# A nanobody on the strands and loops of an Ig-like domain

Let's begin with the surface our nanobody covers. The target is a chordate Ig-like domain-containing protein, and the site combines short stretches of strand with neighbouring loops. It offers methionine, valine and proline side chains, several charges, and tyrosines near the end of the chain.

Here is the target: MIFCYIFTGDVRQFSEFYFANEPQDMTVERDVPTMFNCMAIGNPKPTIEWKKDGTFLNLFGEMRRSILNNGSLRFSNIIHNKNEKPDEGLYQCVASVDSLGTIVSRMARLQVACKYISYSSNYGLMLDE

And here is the starting nanobody: QLQLVESGGGLVQAGGSMRLSCAASGTIELYYMGWHRQAPGKQRELVARIGGRRIDYDDSVKGRFTISRDNTKNTVYLQMNSLKVEDTAVYYCAATPVNYYGGVNEKPYWGQGTQVTVSS

Predicted starting complex, target first:
Amino acid sequence: MIFCYIFTGDVRQFSEFYFANEPQDMTVERDVPTMFNCMAIGNPKPTIEWKKDGTFLNLFGEMRRSILNNGSLRFSNIIHNKNEKPDEGLYQCVASVDSLGTIVSRMARLQVACKYISYSSNYGLMLDE
Amino acid sequence: QLQLVESGGGLVQAGGSMRLSCAASGTIELYYMGWHRQAPGKQRELVARIGGRRIDYDDSVKGRFTISRDNTKNTVYLQMNSLKVEDTAVYYCAATPVNYYGGVNEKPYWGQGTQVTVSS
């Protein structure tokens, strides 16, 4: 049993710092918009960054990908072709509060399907193999 | 749950034009919005689909039909020109997420349909 001690003087308040929503694995076709969800709770409001394949994304000046006010990573369209497949990979949301440190979300995979869903026979996607 | 309501169907002479509308109960930006049709005795078939920068048409309607959407009004449209008797069908609006979170595909959301009848 761990006892919580209150020092004489001002009572110390606990600060909560956690993910209310973490990114999930997703499959998407090329040339459509999509989003990884992420929401971190903290006081002051956490700063959100994103990693792809272990490396922080540099979104400065970029128009295609952006971090929304709620922390989610939005793609205006997914790029996937024979020459380049920049969007497939493992993503992770990183939240920071200077006084509390940094927390990281689960890893979430983005996969791009090569064919769209047929509504007449099934509801599945075919992945680009 | 996304709810879809079609409107704009009716009777039209061959060679005429008609615009269908589909109003959604929520945001449509991250959905493939599509029109399907089902003629008597036939299976439901995709007519047109829009999602992001992708627009797909069935070969039988290319050049005659135009799908569009207004994300601010959560509405998708099908402009049908140069109508033919074989275009007669019940037209259904459909919505499918552009992505699948997790391993389980969701079924499309469907409207109730609107009748389009093209007379000769």

Numbering runs sequentially along each chain, without an antibody scheme. All structures and binding outcomes here come from computation, and none is measured. We compare each design with the running best, initially the starting nanobody.

## 1. L30V and R49W

We start with L30V in CDR1 and R49W in CDR2, a pair predicted to impair binding. Originally, binder Leu30 rests against target Pro33 and Met35, while binder Arg49 forms a salt bridge with target Glu29. Valine has less reach and tryptophan has no charge, so either could matter, but the variant cannot be placed reliably.

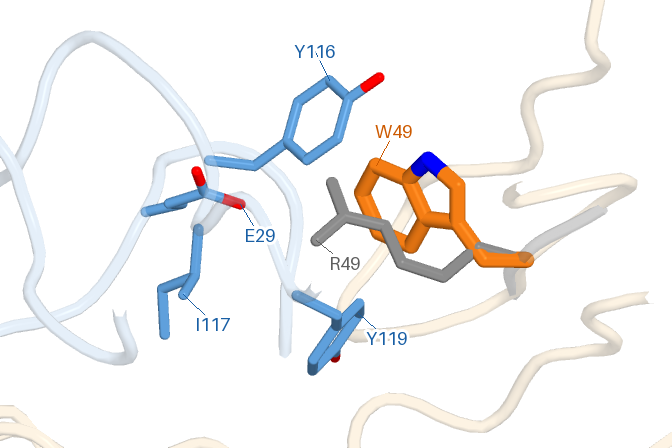
R49W is laid onto the earlier pose, with the old side chain gray, the new one orange, and target Glu29, Tyr116, Ile117 and Tyr119 blue. The close-ups each come from a single predicted structure, whose polar contacts are dashed; the description keeps to bonds found in a majority of the models.

## 2. L30F and Y101Q

Combining L30F with Y101Q in CDR3 gives a predicted gain. Phenylalanine keeps target Pro33 and Met35 and also reaches Thr34 and Arg74. Binder Tyr101 lay against target Gln24 and Met26, whereas glutamine only grazes Asp25, Met26 and Met35. Some packing on target Tyr119 and Asp31 is lost. The ring's wider coverage may compensate, though we cannot credit either substitution alone. Both carry forward.

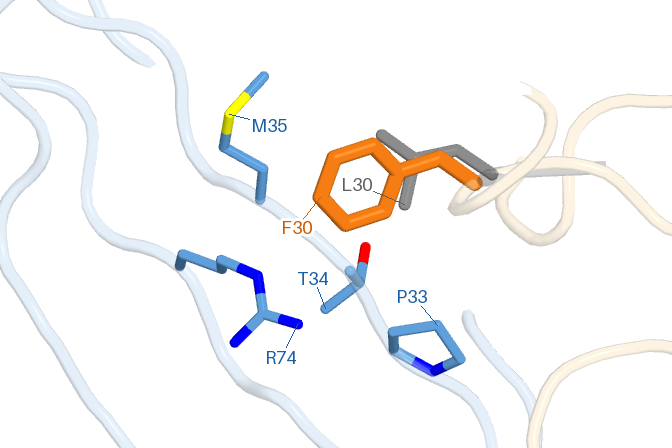
L30F is shown with target Pro33, Thr34, Met35 and Arg74.

## 3. R49G and T96A

R49G with T96A in CDR3 is predicted to be severely damaging. In the running best, binder Arg49 pairs with target Glu29 and leans on Tyr116, which binder Thr96 only brushes. No dependable pose emerges for the variant. Removing the arginine's charge and bulk seems the likelier cause.

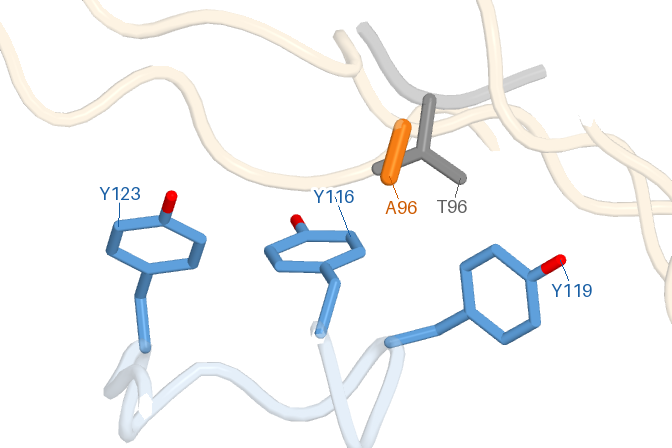
T96A appears beside target Tyr116, Tyr119 and Tyr123.

## 4. F30L and T96E

Next come F30L and T96E, and the result is a predicted loss. We give up the ring lying across target Pro33 to Met35 and Arg74, and introduce a charge near target Tyr116. A carboxylate may be poorly accommodated in those aromatic surroundings, but the new arrangement is too uncertain to tell.

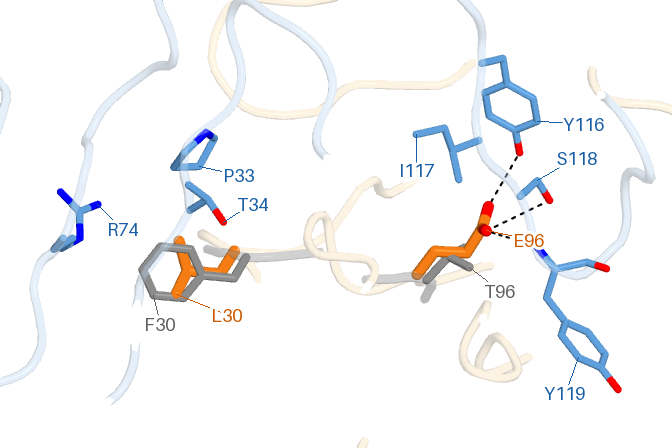
F30L and T96E are drawn with target residues including Pro33, Arg74, Tyr116 and Tyr119.

## 5. P108A

On its own, P108A in CDR3 is predicted to be tolerated. The proline sits against target Tyr123, while alanine makes no consistent contact. That packing apparently contributes little. With nothing gained, design 2 remains the running best.

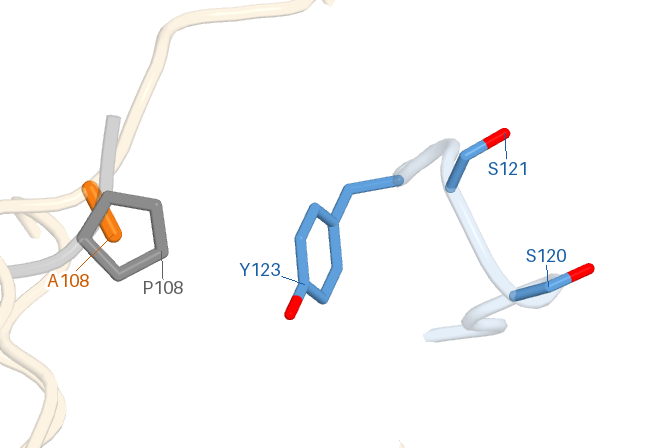
P108A is shown near target Ser120, Ser121 and Tyr123.

## 6. N99L and Y100Q

Two adjacent CDR3 substitutions, N99L and Y100Q, bring a large predicted loss. Binder Asn99 nestles against target Met26 and Val28 and hydrogen-bonds to Thr34. Binder Tyr100 makes a backbone hydrogen bond with target Thr27. Leucine may fit this spot badly, or the aromatic ring may be missed; without a trustworthy pose, both remain possible.

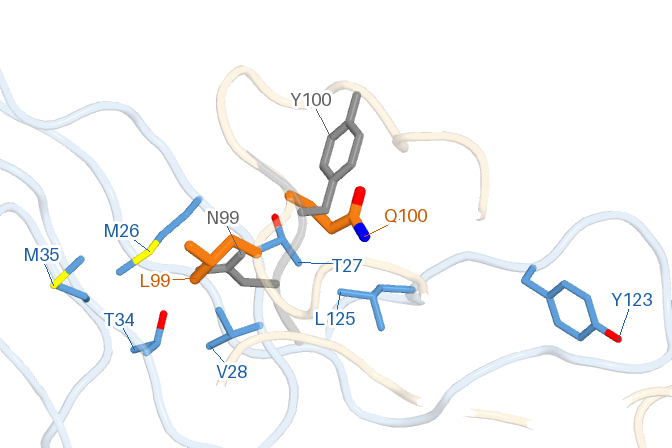
N99L and Y100Q appear among target residues including Met26, Thr27, Val28 and Thr34.

## 7. F30L and Y100G

Pairing F30L with Y100G is predicted to impair binding. The modelled interface shifts: binder residue 30 leaves target Pro33 to Met35 and merely skims Leu68 and Arg74, and binder residue 100 loses its backbone bond to target Thr27. Glycine's flexibility may loosen CDR3, although the effects are not separated.

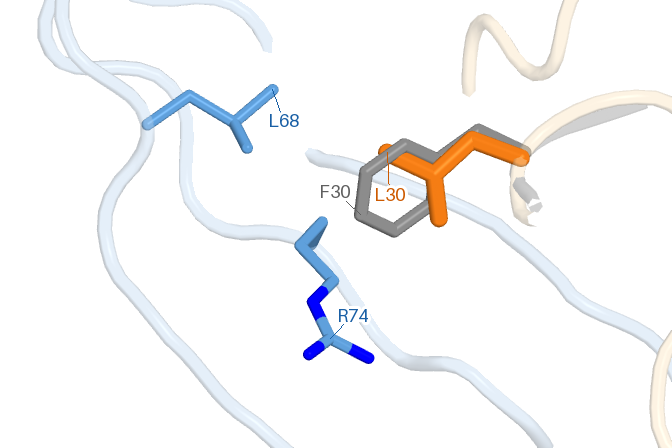
F30L is shown by target Leu68 and Arg74, with the old binder laid onto the new pose.

## 8. F30W and R49W

Now take F30W and R49W, which together are predicted to be highly damaging. The variant has no convincing placement. Tryptophan cannot reproduce binder Arg49's salt bridge to target Glu29, and it may be too bulky where binder Phe30 covers the target's Pro33 patch.

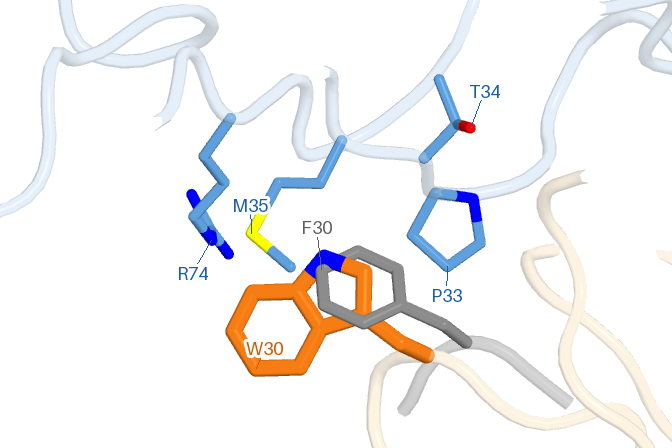
F30W is drawn against target Pro33, Thr34, Met35 and Arg74.

## 9. G51A

The single CDR2 substitution G51A is predicted to improve binding. Glycine hardly reaches target Val32, while alanine packs against it. Elsewhere, binder Val98 picks up target Thr34, and binder Arg53 loses its backbone bond to target Asp31 and its packing on Asn77. The added methyl plausibly fills a small hydrophobic gap. Ala51 joins the running best.

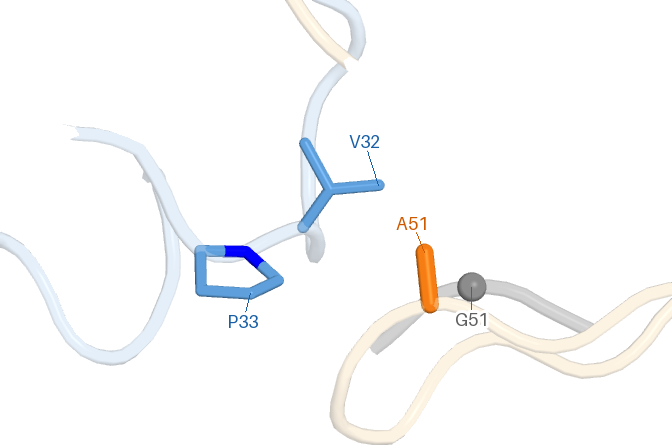
G51A appears next to target Val32 and Pro33.

## 10. E29I and T96M

For E29I in CDR1 with T96M, the predicted loss is large. Binder Glu29 forms a salt bridge with target Arg74; isoleucine gives that up and scarcely meets target Pro33. Methionine adds packing on target Tyr123, where threonine had no stable partner. We can infer that the extra packing probably fails to repay the lost charge pair.

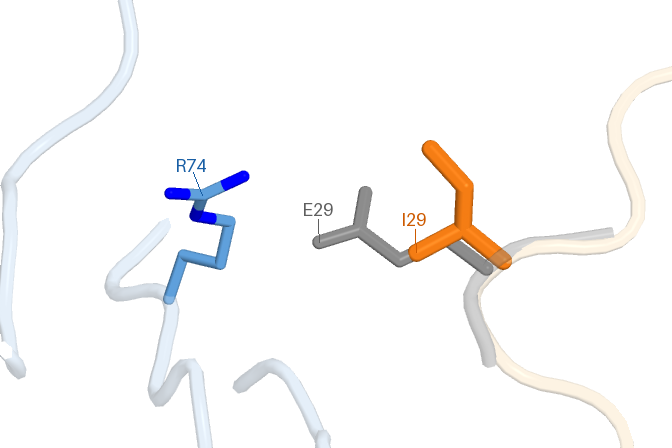
E29I is shown opposite target Arg74.

## 11. F30L and N99S

F30L together with N99S is predicted to be advantageous. Leucine holds target Pro33, Thr34 and Met35 but releases Arg74. Serine drops asparagine's hydrogen bond to target Thr34 and touches Val28 as well as Met26. A smaller side chain may settle more easily against these strands, though the contacts do not clearly explain the gain. Both substitutions enter the running best.

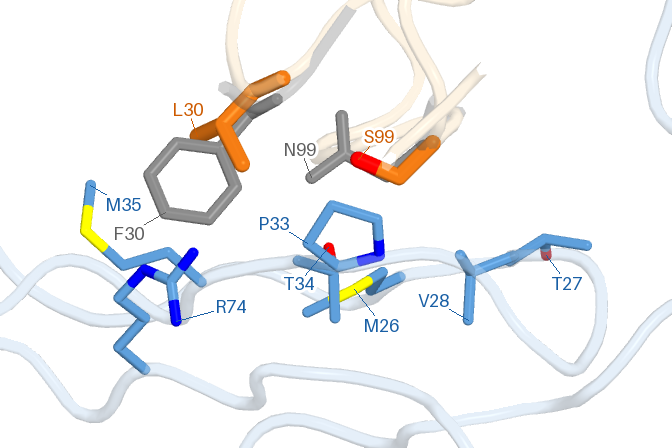
F30L and N99S are drawn with target Met26 to Val28, Pro33 to Met35, and Arg74.

## 12. N105V

With N105V in CDR3, predicted binding is essentially unchanged. Asparagine just brushes target Gly124, and valine finds no lasting contact, which suggests a peripheral position. We keep Asn105.

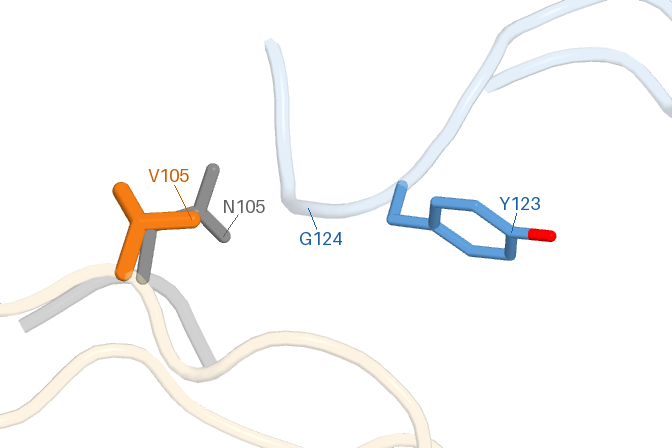
N105V appears near target Tyr123 and Gly124.

## 13. S99N and Y100G

S99N plus Y100G is predicted to be damaging. Asparagine retains target Met26 but loses Val28, while glycine preserves the backbone bond to target Thr27. Next door, binder Gln101 loses its packing on target Met26 and its hydrogen bond to the Met35 backbone. Either substitution could be unsettling this stretch of loop.

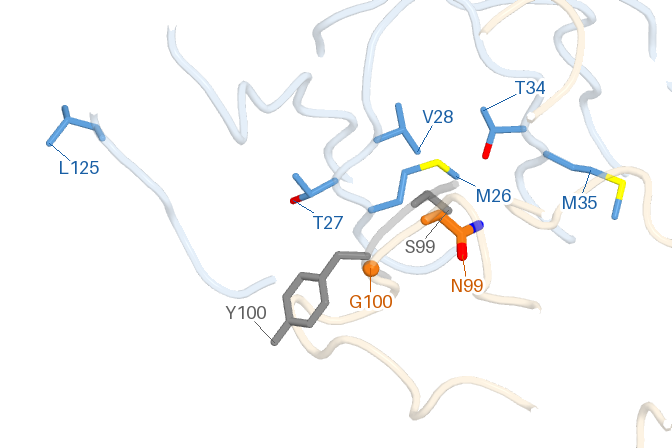
S99N and Y100G are shown with target residues including Met26, Thr27, Val28 and Met35.

## 14. Y32N and G102N

Making Y32N in CDR1 and G102N in CDR3 is predicted to impair binding greatly. Binder Tyr32 hydrogen-bonds to target Glu29 and covers Val32; asparagine touches target Tyr116 instead. Binder residue 102 keeps its backbone bond to target Asp25, but binder Gln101 again loses both contacts. Binder Arg54 also comes near the like charge of target Arg30. The missing tyrosine is a plausible cause, though both substitutions may contribute.

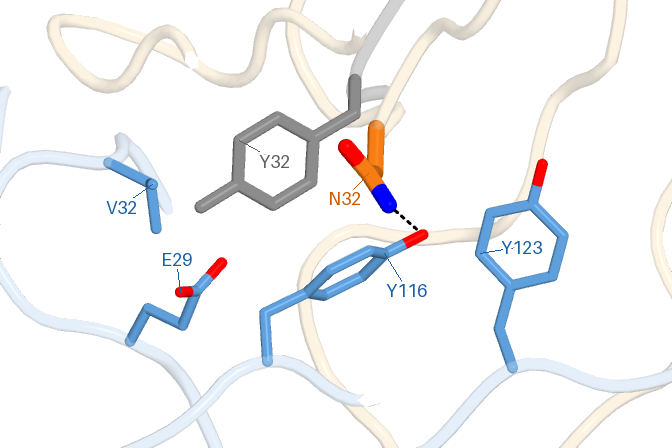
Y32N is drawn among target Glu29, Val32, Tyr116 and Tyr123.

## 15. L30T and S99I

L30T and S99I produce a steep predicted loss. The pose becomes uncertain, so we reason from the earlier contacts. Threonine is shorter and more polar than the leucine covering target Pro33 to Met35, and branched isoleucine may crowd target Met26 and Val28 where serine fits.

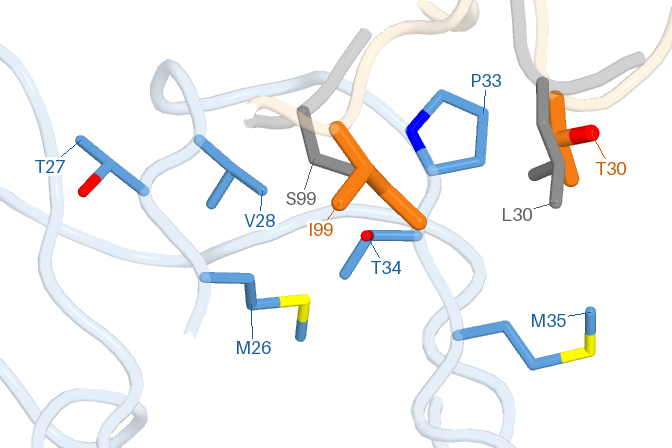
S99I and L30T appear with target Met26 to Val28 and Pro33 to Met35.

## What this target wants

The best overall is design 11, which differs from the start by G51A, N99S and Y101Q. Its predicted binding is far better than the start's, and its interface is modelled with moderate confidence.

Here is its sequence: QLQLVESGGGLVQAGGSMRLSCAASGTIELYYMGWHRQAPGKQRELVARIAGRRIDYDDSVKGRFTISRDNTKNTVYLQMNSLKVEDTAVYYCAATPVSYQGGVNEKPYWGQGTQVTVSS

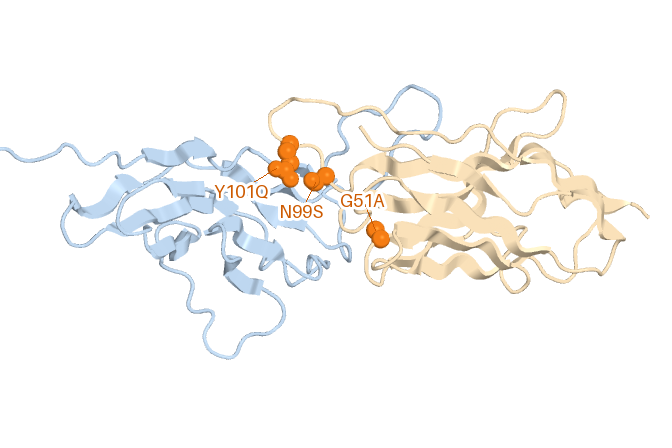
The whole complex shows the target in pale blue and the binder in pale orange, with side chains that differ from the start as orange spheres.

So what do the predictions favor? They favor complementary charges: binder Glu29 facing target Arg74, and binder Arg49 and Arg54 facing target Glu29, supported by a hydrogen bond from binder Tyr32. They also favor hydrophobic groups of the appropriate size, with leucine or phenylalanine at binder position 30 over target Pro33 to Met35, and binder Ala51 against target Val32.

In CDR3, the preferred pattern is a small polar residue at 99, tyrosine at 100, glutamine at 101 and glycine at 102, with the backbone bonded to target Thr27 and Asp25. Binder positions 105 and 108 appear more forgiving.

The predictions argue against removing the salt bridges, replacing binder Tyr32 or Tyr100, putting leucine or isoleucine at 99, or putting valine, threonine or tryptophan at 30. These cautions all come from paired substitutions, so the most direct evidence for a gain belongs to the methyl group at position 51.